Student: Which surface does this antibody Fv cover on its target, a DUF1801 domain-containing protein from Bacteroidota?

Target: MKAIDEFYHRQPEPQRAYFLFLREFILGIDPLINESLKYGMPFFSVNGKMFCYLWFHKKYRLPYFGIVEGTLVCDDDFIAEKRARMKILLIESYDDLPLGKIQTTITALLPHYI

Starting design: VH: QVKLVESGGGVVQPGRSLRLSCEASGFTFSEYGMHWVRQAPGKGLEWVAVIRPVGNLTYYADSVKGRFTISRDNSKNTVFMQMDSLRAEDTAVYYCHRVDSRFRRRNSYWGQGTLVTVSS VL: DIQMTQSPSTLSASVGDRVTITCRASQSVYNRLAWYQQKAGKAPKLLIYKISNLQSGVPSRFSGSGSETDFTLTISSLQPDDVATYYCQQSYGETKTFGQGTKVEIK

Here is the predicted structure of the unmutated complex.
């Protein structure tokens, strides 16, 4: 079992289910997207450049979708908090699965990396 | 417009079963968790159960755990609640509920409710 | 389940009075605290989410405060339209729980 597969498998519920679903969704947007485990977090890359990642907000106990180059995102639902470069879309509850927004964002980002 | 319509309530004896349905429209049903909330006559609101949009994750209030089962059929935009081993204290109006918990906004949508009466 | 304890159960005040309702959680719910208003015969209406954010269309006389386990809903100047039962709800845990409710009446 690859290290990244093991990362997903060991996450507690409900984080595990959400991370596995979002993993498959993001990889399915474009065949050029690759995944890797960096800094203990799942990152997604195109042409060797990491552009987004998935992680968990410890304070709110909710998953988030992170953008490495936050200045490329014009949607103000993405927030920096204390991050200098990155922005995140917090999944505000486990009752909310903003797939359309994630897909639109990734589709808009990819030309900057191809 | 978001619309939630409950059905399946009625009068039953203790120990019997009922199945509630809630038909949803006006939103992408598969992206949202669906909840049941009940209110006994003259009493407050009690959250009962949720089925989340991912992985068929379900959670229940302690008062119904083991007796009630929430499920969904995304092809029919419908959430269900199978209620087994009903007790007098389960008598209530049962509401179907969706909440939008987005970062910058929140919406709360409720159905009209369906009455379940459990009496001998 | 996380228990939510509201106080008082019933509150009677005059038009224009400042009204305060408290809600205490059995463990920290961080900022996952909402307030609902329910008028007789109607479905509940969301007033406040994340402790202090007013829902669109809610009058500014409503405010929320608190943190972690102790929360307060305040009506700065009670109006006749505010006669209702008020509920706090936590949405932090796997289960969601409501407080017992506070019925607000005009003297």
């Amino acid at each position: 079992m690859k290290a990244i597969d093991e990362f997903y498998h060991r996450q507690p519920e409900p984080q595990r289910a959400y991370f596995l679903f979002l993993r498959e969704f993001i990889l399915g947007i474009d065949p050029l997207i690759n995944e890797s485990l960096k800094y203990g977090m799942p990152f997604f890359s195109v042409n060797g450049k990491m552009f987004c990642y998935l992680w968990f907000h410890k304070k709110y106990r909710l998953p988030y979708f992170g953008i490495v180059e936050g200045t490329l995102v014009c949607d103000d639902d993405f927030i920096a908090e204390k991050r200098a470069r990155m922005k995140i879309l917090l999944i505000e509850s486990y009752d909310d699965l903003p797939l359309g927004k994630i897909q639109t964002t990734i589709t808009a980002l990819l030309p900057h990396y191809i | 417009q978001v619309k939630l319509v409950e059905s399946g309530g009625g009068v039953v004896q203790p120990g019997r079963s009922l199945r509630l349905s809630c038909e949803a429209s006006g939103f992408t049903f598969s992206e949202y968790g669906m909840h049941w909330v009940r209110q006994a006559p003259g009493k407050g609101l009690e959250w009962v159960a949720v089925i989340r949009p991912v992985g068929n994750l379900t959670y229940y209030a302690d008062s119904v755990k083991g007796r009630f089962t929430i499920s969904r059929d995304n092809s029919k935009n419908t959430v269900f609640m199978q209620m087994d081993s009903l007790r007098a204290e389960d008598t209530a109006v049962y509401y179907c509920h969706r909440v939008d918990s987005r970062f910058r906004r929140r919406n709360s949508y409720w159905g009209q409710g369906t009455l379940v009466t459990v009496s001998s | 389940d996380i228990q939510m304890t509201q106080s008082p159960s019933t509150l009677s005040a005059s038009v224009g009075d400042r009204v305060t309702i408290t809600c205490r959680a059995s463990q920290s719910v961080y900022n996952r605290l909402a307030w609902y208003q329910q008028k007789a015969g109607k479905a509940p209406k969301l007033l406040i989410y994340k402790i202090s954010n007013l829902q669109s269309g809610v009058p500014s006389r409503f405010s929320g405060s608190g943190s972690e386990t102790d929360f307060t809903l305040t009506i700065s100047s009670l109006q006749p339209d505010d006669v209702a039962t008020y509920y706090c709800q936590q949405s932090y845990g796997e289960t969601k729980t409501f407080g017992q409710g506070t019925k607000v009446e005009i003297k």

Tutor: It covers an acidic loop containing E92, D95 and D96, a helical patch around A17, Y18 and F21, and an edge near Y60. Numbering is sequential along each chain, not by an antibody scheme. All structures and effects on binding here are a model's predictions, not measurements.

Student: What does VH E31S/H35S do?

Tutor: Predicted affinity falls sharply. In the start, VH E31 forms a backbone hydrogen bond with target L97, and VH H35 bonds to target D95. The mutant cannot be placed reliably, so the cause is unclear.

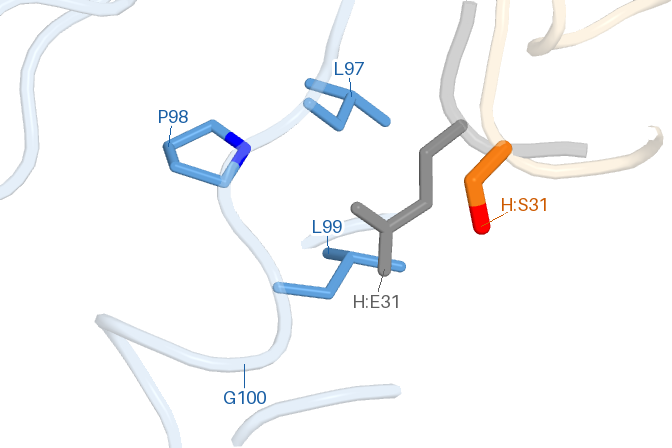
VH E31S beside target L97 to G100, with the old side chain gray, the new one orange and target residues blue. Only one of the repeated predictions is pictured each time, with dashes for its possible hydrogen bonds; a bond that most other predictions lack is treated as absent in the text.

Student: And VH Y32G/F103G?

Tutor: Predicted affinity holds about level, so the start stays. VH position 32 only grazes the target either way, while 103 gives up packing against target I79. That contact may be dispensable, or offset by shifts elsewhere.

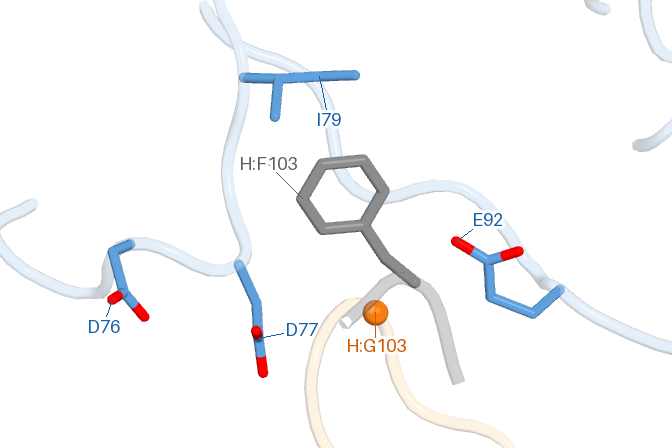
VH F103G with target D76, D77, I79 and E92.

Student: What about VH D100S with VL S91Y?

Tutor: This is expected to enhance affinity and becomes the running best. VH D100 sits close to the like-charged target D96, whereas serine packs against it. Relief of repulsion is the likely reason, since VL position 91 makes no lasting contact, but the mutations are not separated.

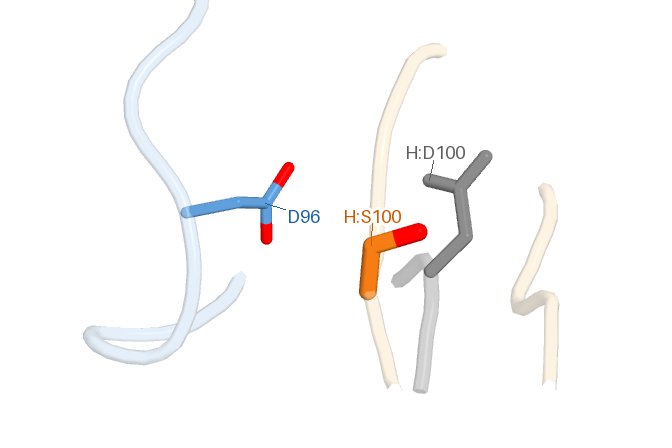
VH D100S with target D96.

Student: Building on that, VH E31W/R104G?

Tutor: A predicted loss. VH W31 still touches target L99 but lacks glutamate's hydrogen bonds to L97 and G100. VH G104 keeps a backbone bond to target E92 and loses arginine's bond to the D76 backbone. Either loss could matter.

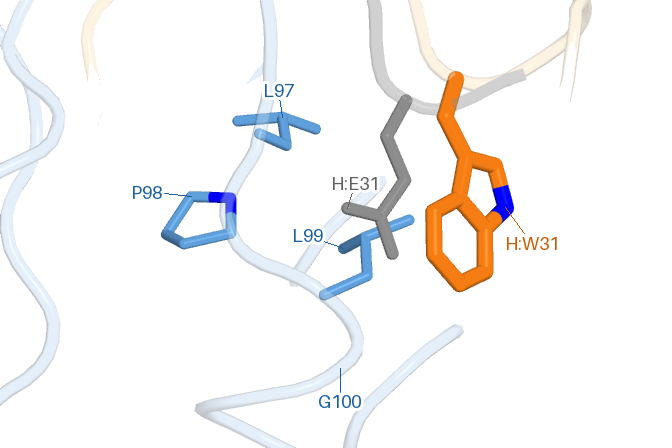
VH E31W with target L97 to G100.

Student: How does VH E31K with VL R32D fare?

Tutor: It is predicted to bind more weakly. VH K31 merely brushes the loop that glutamate holds, and VL D32 loses arginine's hydrogen bond to the target Y60 backbone and its packing against L62. Both charge reversals remove contacts.

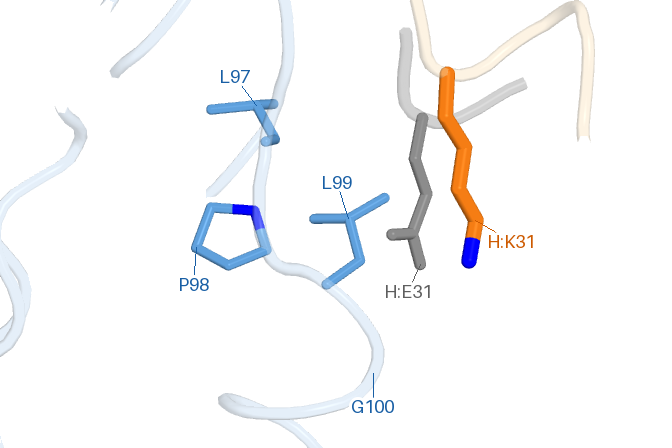
VH E31K beside target L97 to G100.

Student: VH F103Y with VL R32F?

Tutor: Little change is predicted, and neither is kept. VH Y103 only skims target D77, where phenylalanine packs against D77, L89, P98 and K101. VL F32 trades a hydrogen bond for wider packing over target Y60, L62 and E92, perhaps compensating.

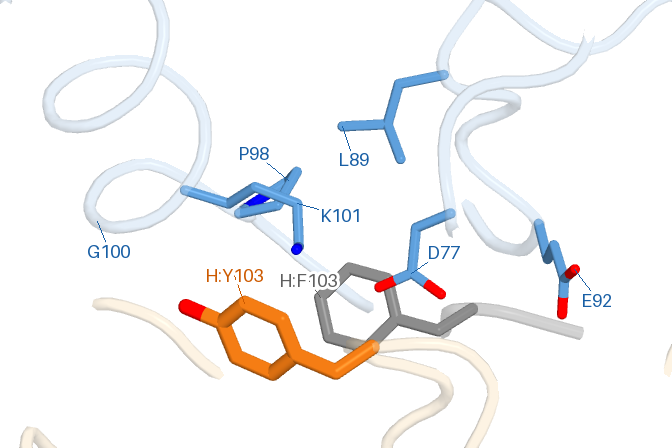
VH F103Y with target residues including D77, L89, P98 and K101.

Student: What happens with VH H35Y/P53I?

Tutor: Predicted affinity falls. VH Y35 gains a hydrogen bond to target D95, while VH position 53 shifts from target D95 and D96 to L97. The contacts do not clearly explain the loss, though proline may help shape CDR-H2.

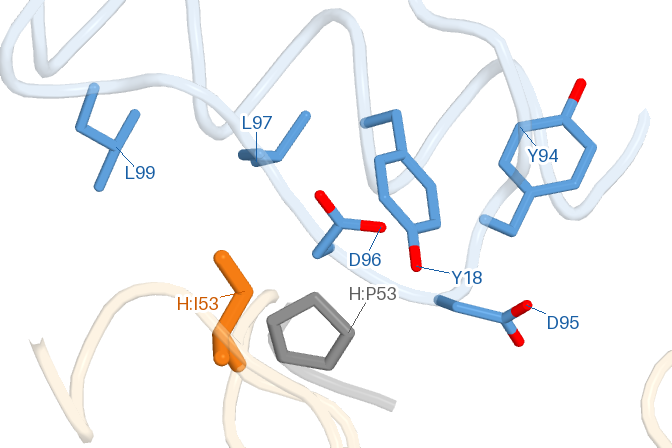
VH P53I with target Y18, Y94 to L97, and L99.

Student: And VH G33I/R106Y?

Tutor: A large predicted loss, with no dependable binding geometry. In the running best, VH G33 bonds backbone to backbone with target D95, and VH R106 forms a salt bridge with the same residue. Isoleucine may crowd that approach, and tyrosine lacks the charge.

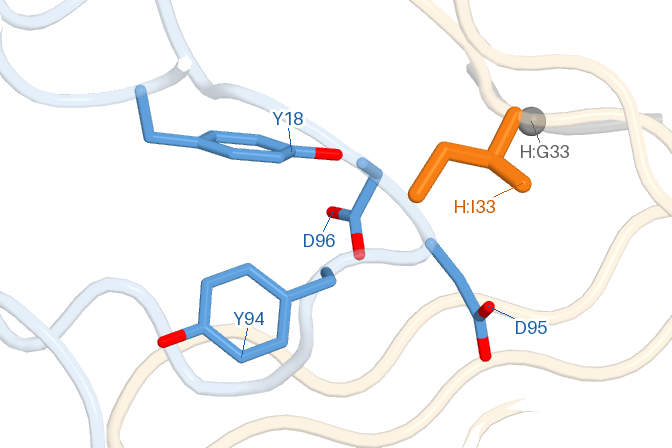
VH G33I laid onto the earlier design's pose, with target Y18 and Y94 to D96.

Student: What about VH E31W with VL K96R?

Tutor: This is expected to reduce affinity. VL R96 gains a salt bridge to target D95, but VH W31 again loses the bonds to target L97 and G100. The recurrence casts suspicion on tryptophan without isolating it.

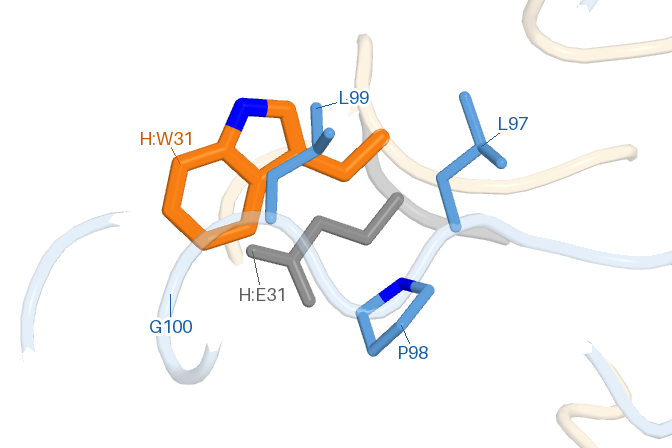
VH E31W near target L97 to G100.

Student: VH R104I with VL Y30L?

Tutor: Predicted affinity falls steeply, and the complex becomes uncertain. Beforehand, VH R104 hydrogen-bonds to target D76 and E92, and VL Y30 rests against target R61. Isoleucine's side chain cannot donate the bond to the D76 backbone, which may contribute.

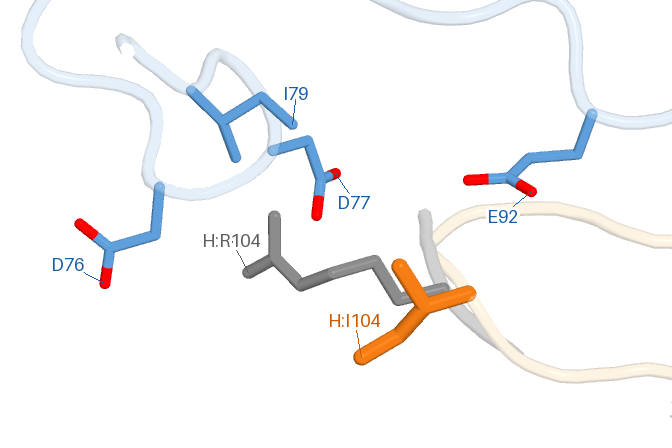
VH R104I with target D76, D77, I79 and E92.

Student: How about VH V54M/R104M?

Tutor: It is predicted to bind far more weakly, with no trustworthy placement. VH V54 fits against target A17, Y18 and F21, where methionine may be too long. At VH 104, methionine offers length without arginine's charge or hydrogen-bond donors.

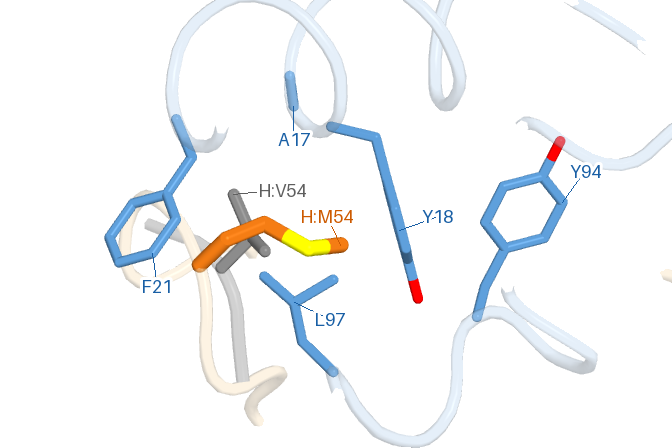
VH V54M with target A17, Y18, F21, Y94 and L97.

Student: And VH G33S/F103L?

Tutor: A large loss is predicted, and the new contacts cannot be read. VH F103 packs broadly in the running best, yet an earlier design tolerates glycine there. That points tentatively to VH G33, where even serine might obstruct the backbone bond to target D95.

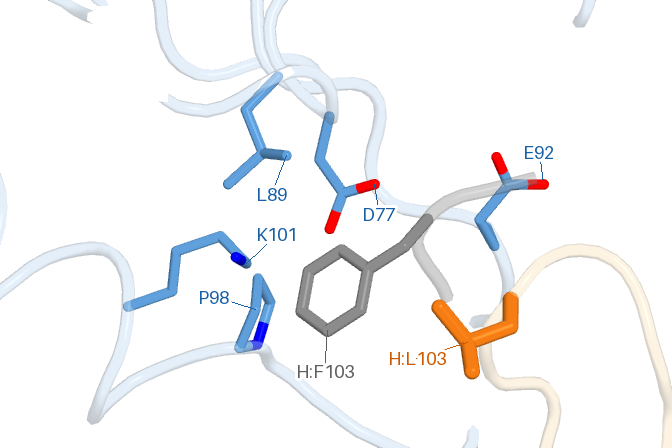
VH F103L with target D77, L89, E92, P98 and K101.

Student: What does VH R52L/G55N do?

Tutor: Predicted affinity rises, and both mutations join the running best. VH L52 packs against target Y94 as arginine does, and VH N55 lightly touches target A17, where glycine has no steady contact. Elsewhere, VH S100 now hydrogen-bonds to target D96. Leucine may suit the aromatic ring at less cost in shed water, but credit belongs to the pair.

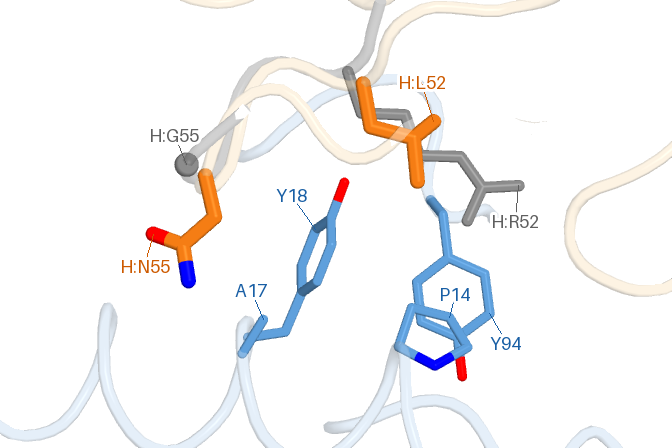
VH R52L/G55N with target P14, A17, Y18 and Y94.

Student: From there, VH G33L/N55T?

Tutor: This is expected to reduce affinity greatly, and no reliable arrangement emerges. VH N55 has only a glancing contact with target A17 to lose, so crowding at VH 33, against the target D95 backbone, seems the likelier cause.

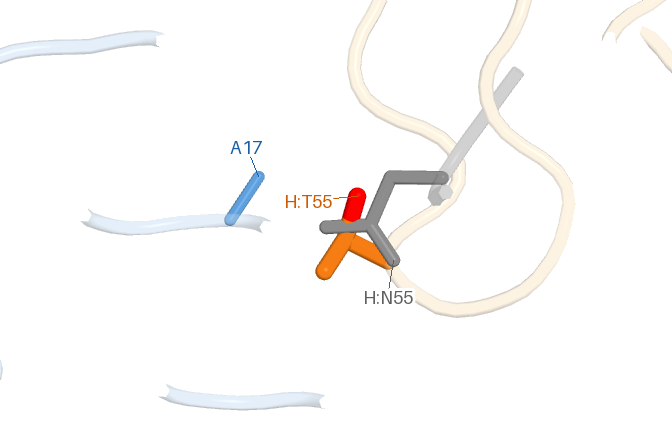
VH N55T with target A17.

Student: What about VH L52R/S100D?

Tutor: Predicted affinity drops a long way. VH R52 keeps its contact with target Y94 and adds a salt bridge to D95, but VH D100 puts negative charge back beside target D96. At least one reversion evidently matters, and repulsion is a plausible reason.

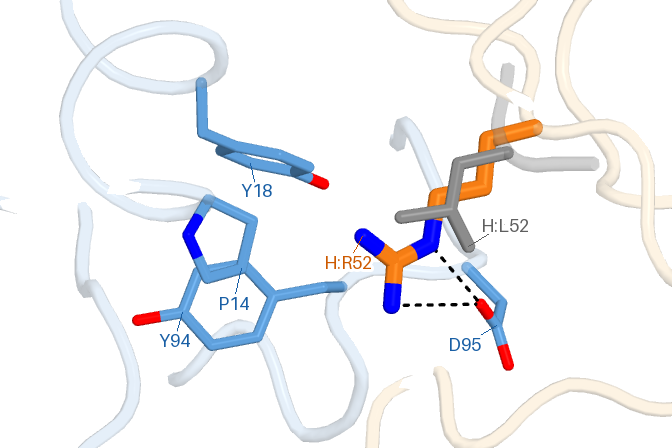
VH L52R with target P14, Y18, Y94 and D95.

Student: And VH F103Y with VL E94A?

Tutor: It is predicted to bind more tightly, and both are kept. VH Y103 retains phenylalanine's packing against target D77, P98 and K101. VL A94 gives up contact with target P14, while nearby VL K96 gains a salt bridge to target D95. Removing an acid may free that lysine. F103Y also appears in an earlier neutral design, hinting that E94A matters, but the backgrounds differ.

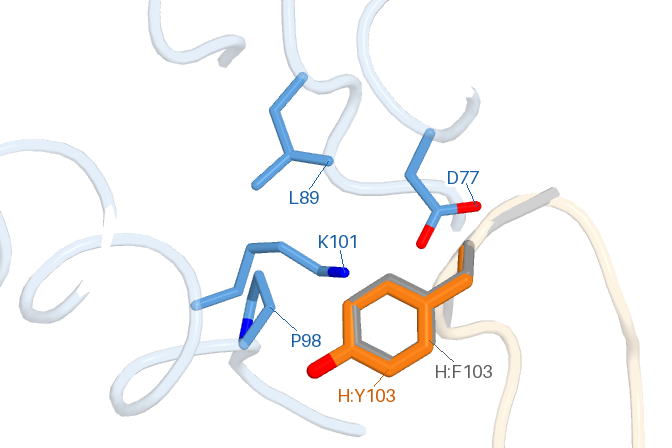
VH F103Y with target D77, L89, P98 and K101.

Student: Which design is best overall?

Tutor: The one carrying VH R52L/G55N/D100S/F103Y and VL S91Y/E94A, a large predicted gain over the start.

Final design: VH: QVKLVESGGGVVQPGRSLRLSCEASGFTFSEYGMHWVRQAPGKGLEWVAVILPVNNLTYYADSVKGRFTISRDNSKNTVFMQMDSLRAEDTAVYYCHRVSSRYRRRNSYWGQGTLVTVSS VL: DIQMTQSPSTLSASVGDRVTITCRASQSVYNRLAWYQQKAGKAPKLLIYKISNLQSGVPSRFSGSGSETDFTLTISSLQPDDVATYYCQQYYGATKTFGQGTKVEIK

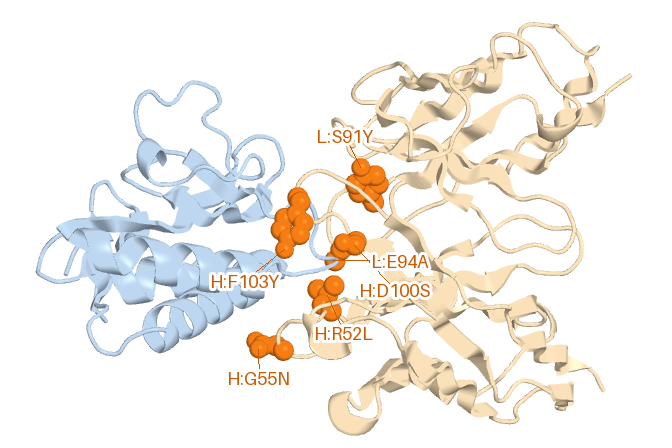
The final complex, with the target pale blue, the binder pale orange and side chains that differ from the start as orange spheres.

Student: So what does this target want from a binder?

Tutor: The predictions favor hydrogen-bond donors and well-placed positive charges around its acidic loop. VH H35, VH R106 and VL K96 meet target D95; VH S100 and R102 meet target D96; VL R32 and K50 meet target E92. They also favor glycine at VH 33 for a close backbone approach, and arginine at VH 104 to reach target D76.

Around that core, they favor hydrophobic packing: VH L52 on target Y94, compact VH V54 on the helical patch, and an aromatic ring at VH 103 near target P98.

They argue against an acid at VH 100, any side chain at VH 33, and replacing VH E31 or R104, although all of this rests on paired mutations. An extra salt bridge to target D95 does not guarantee a predicted gain.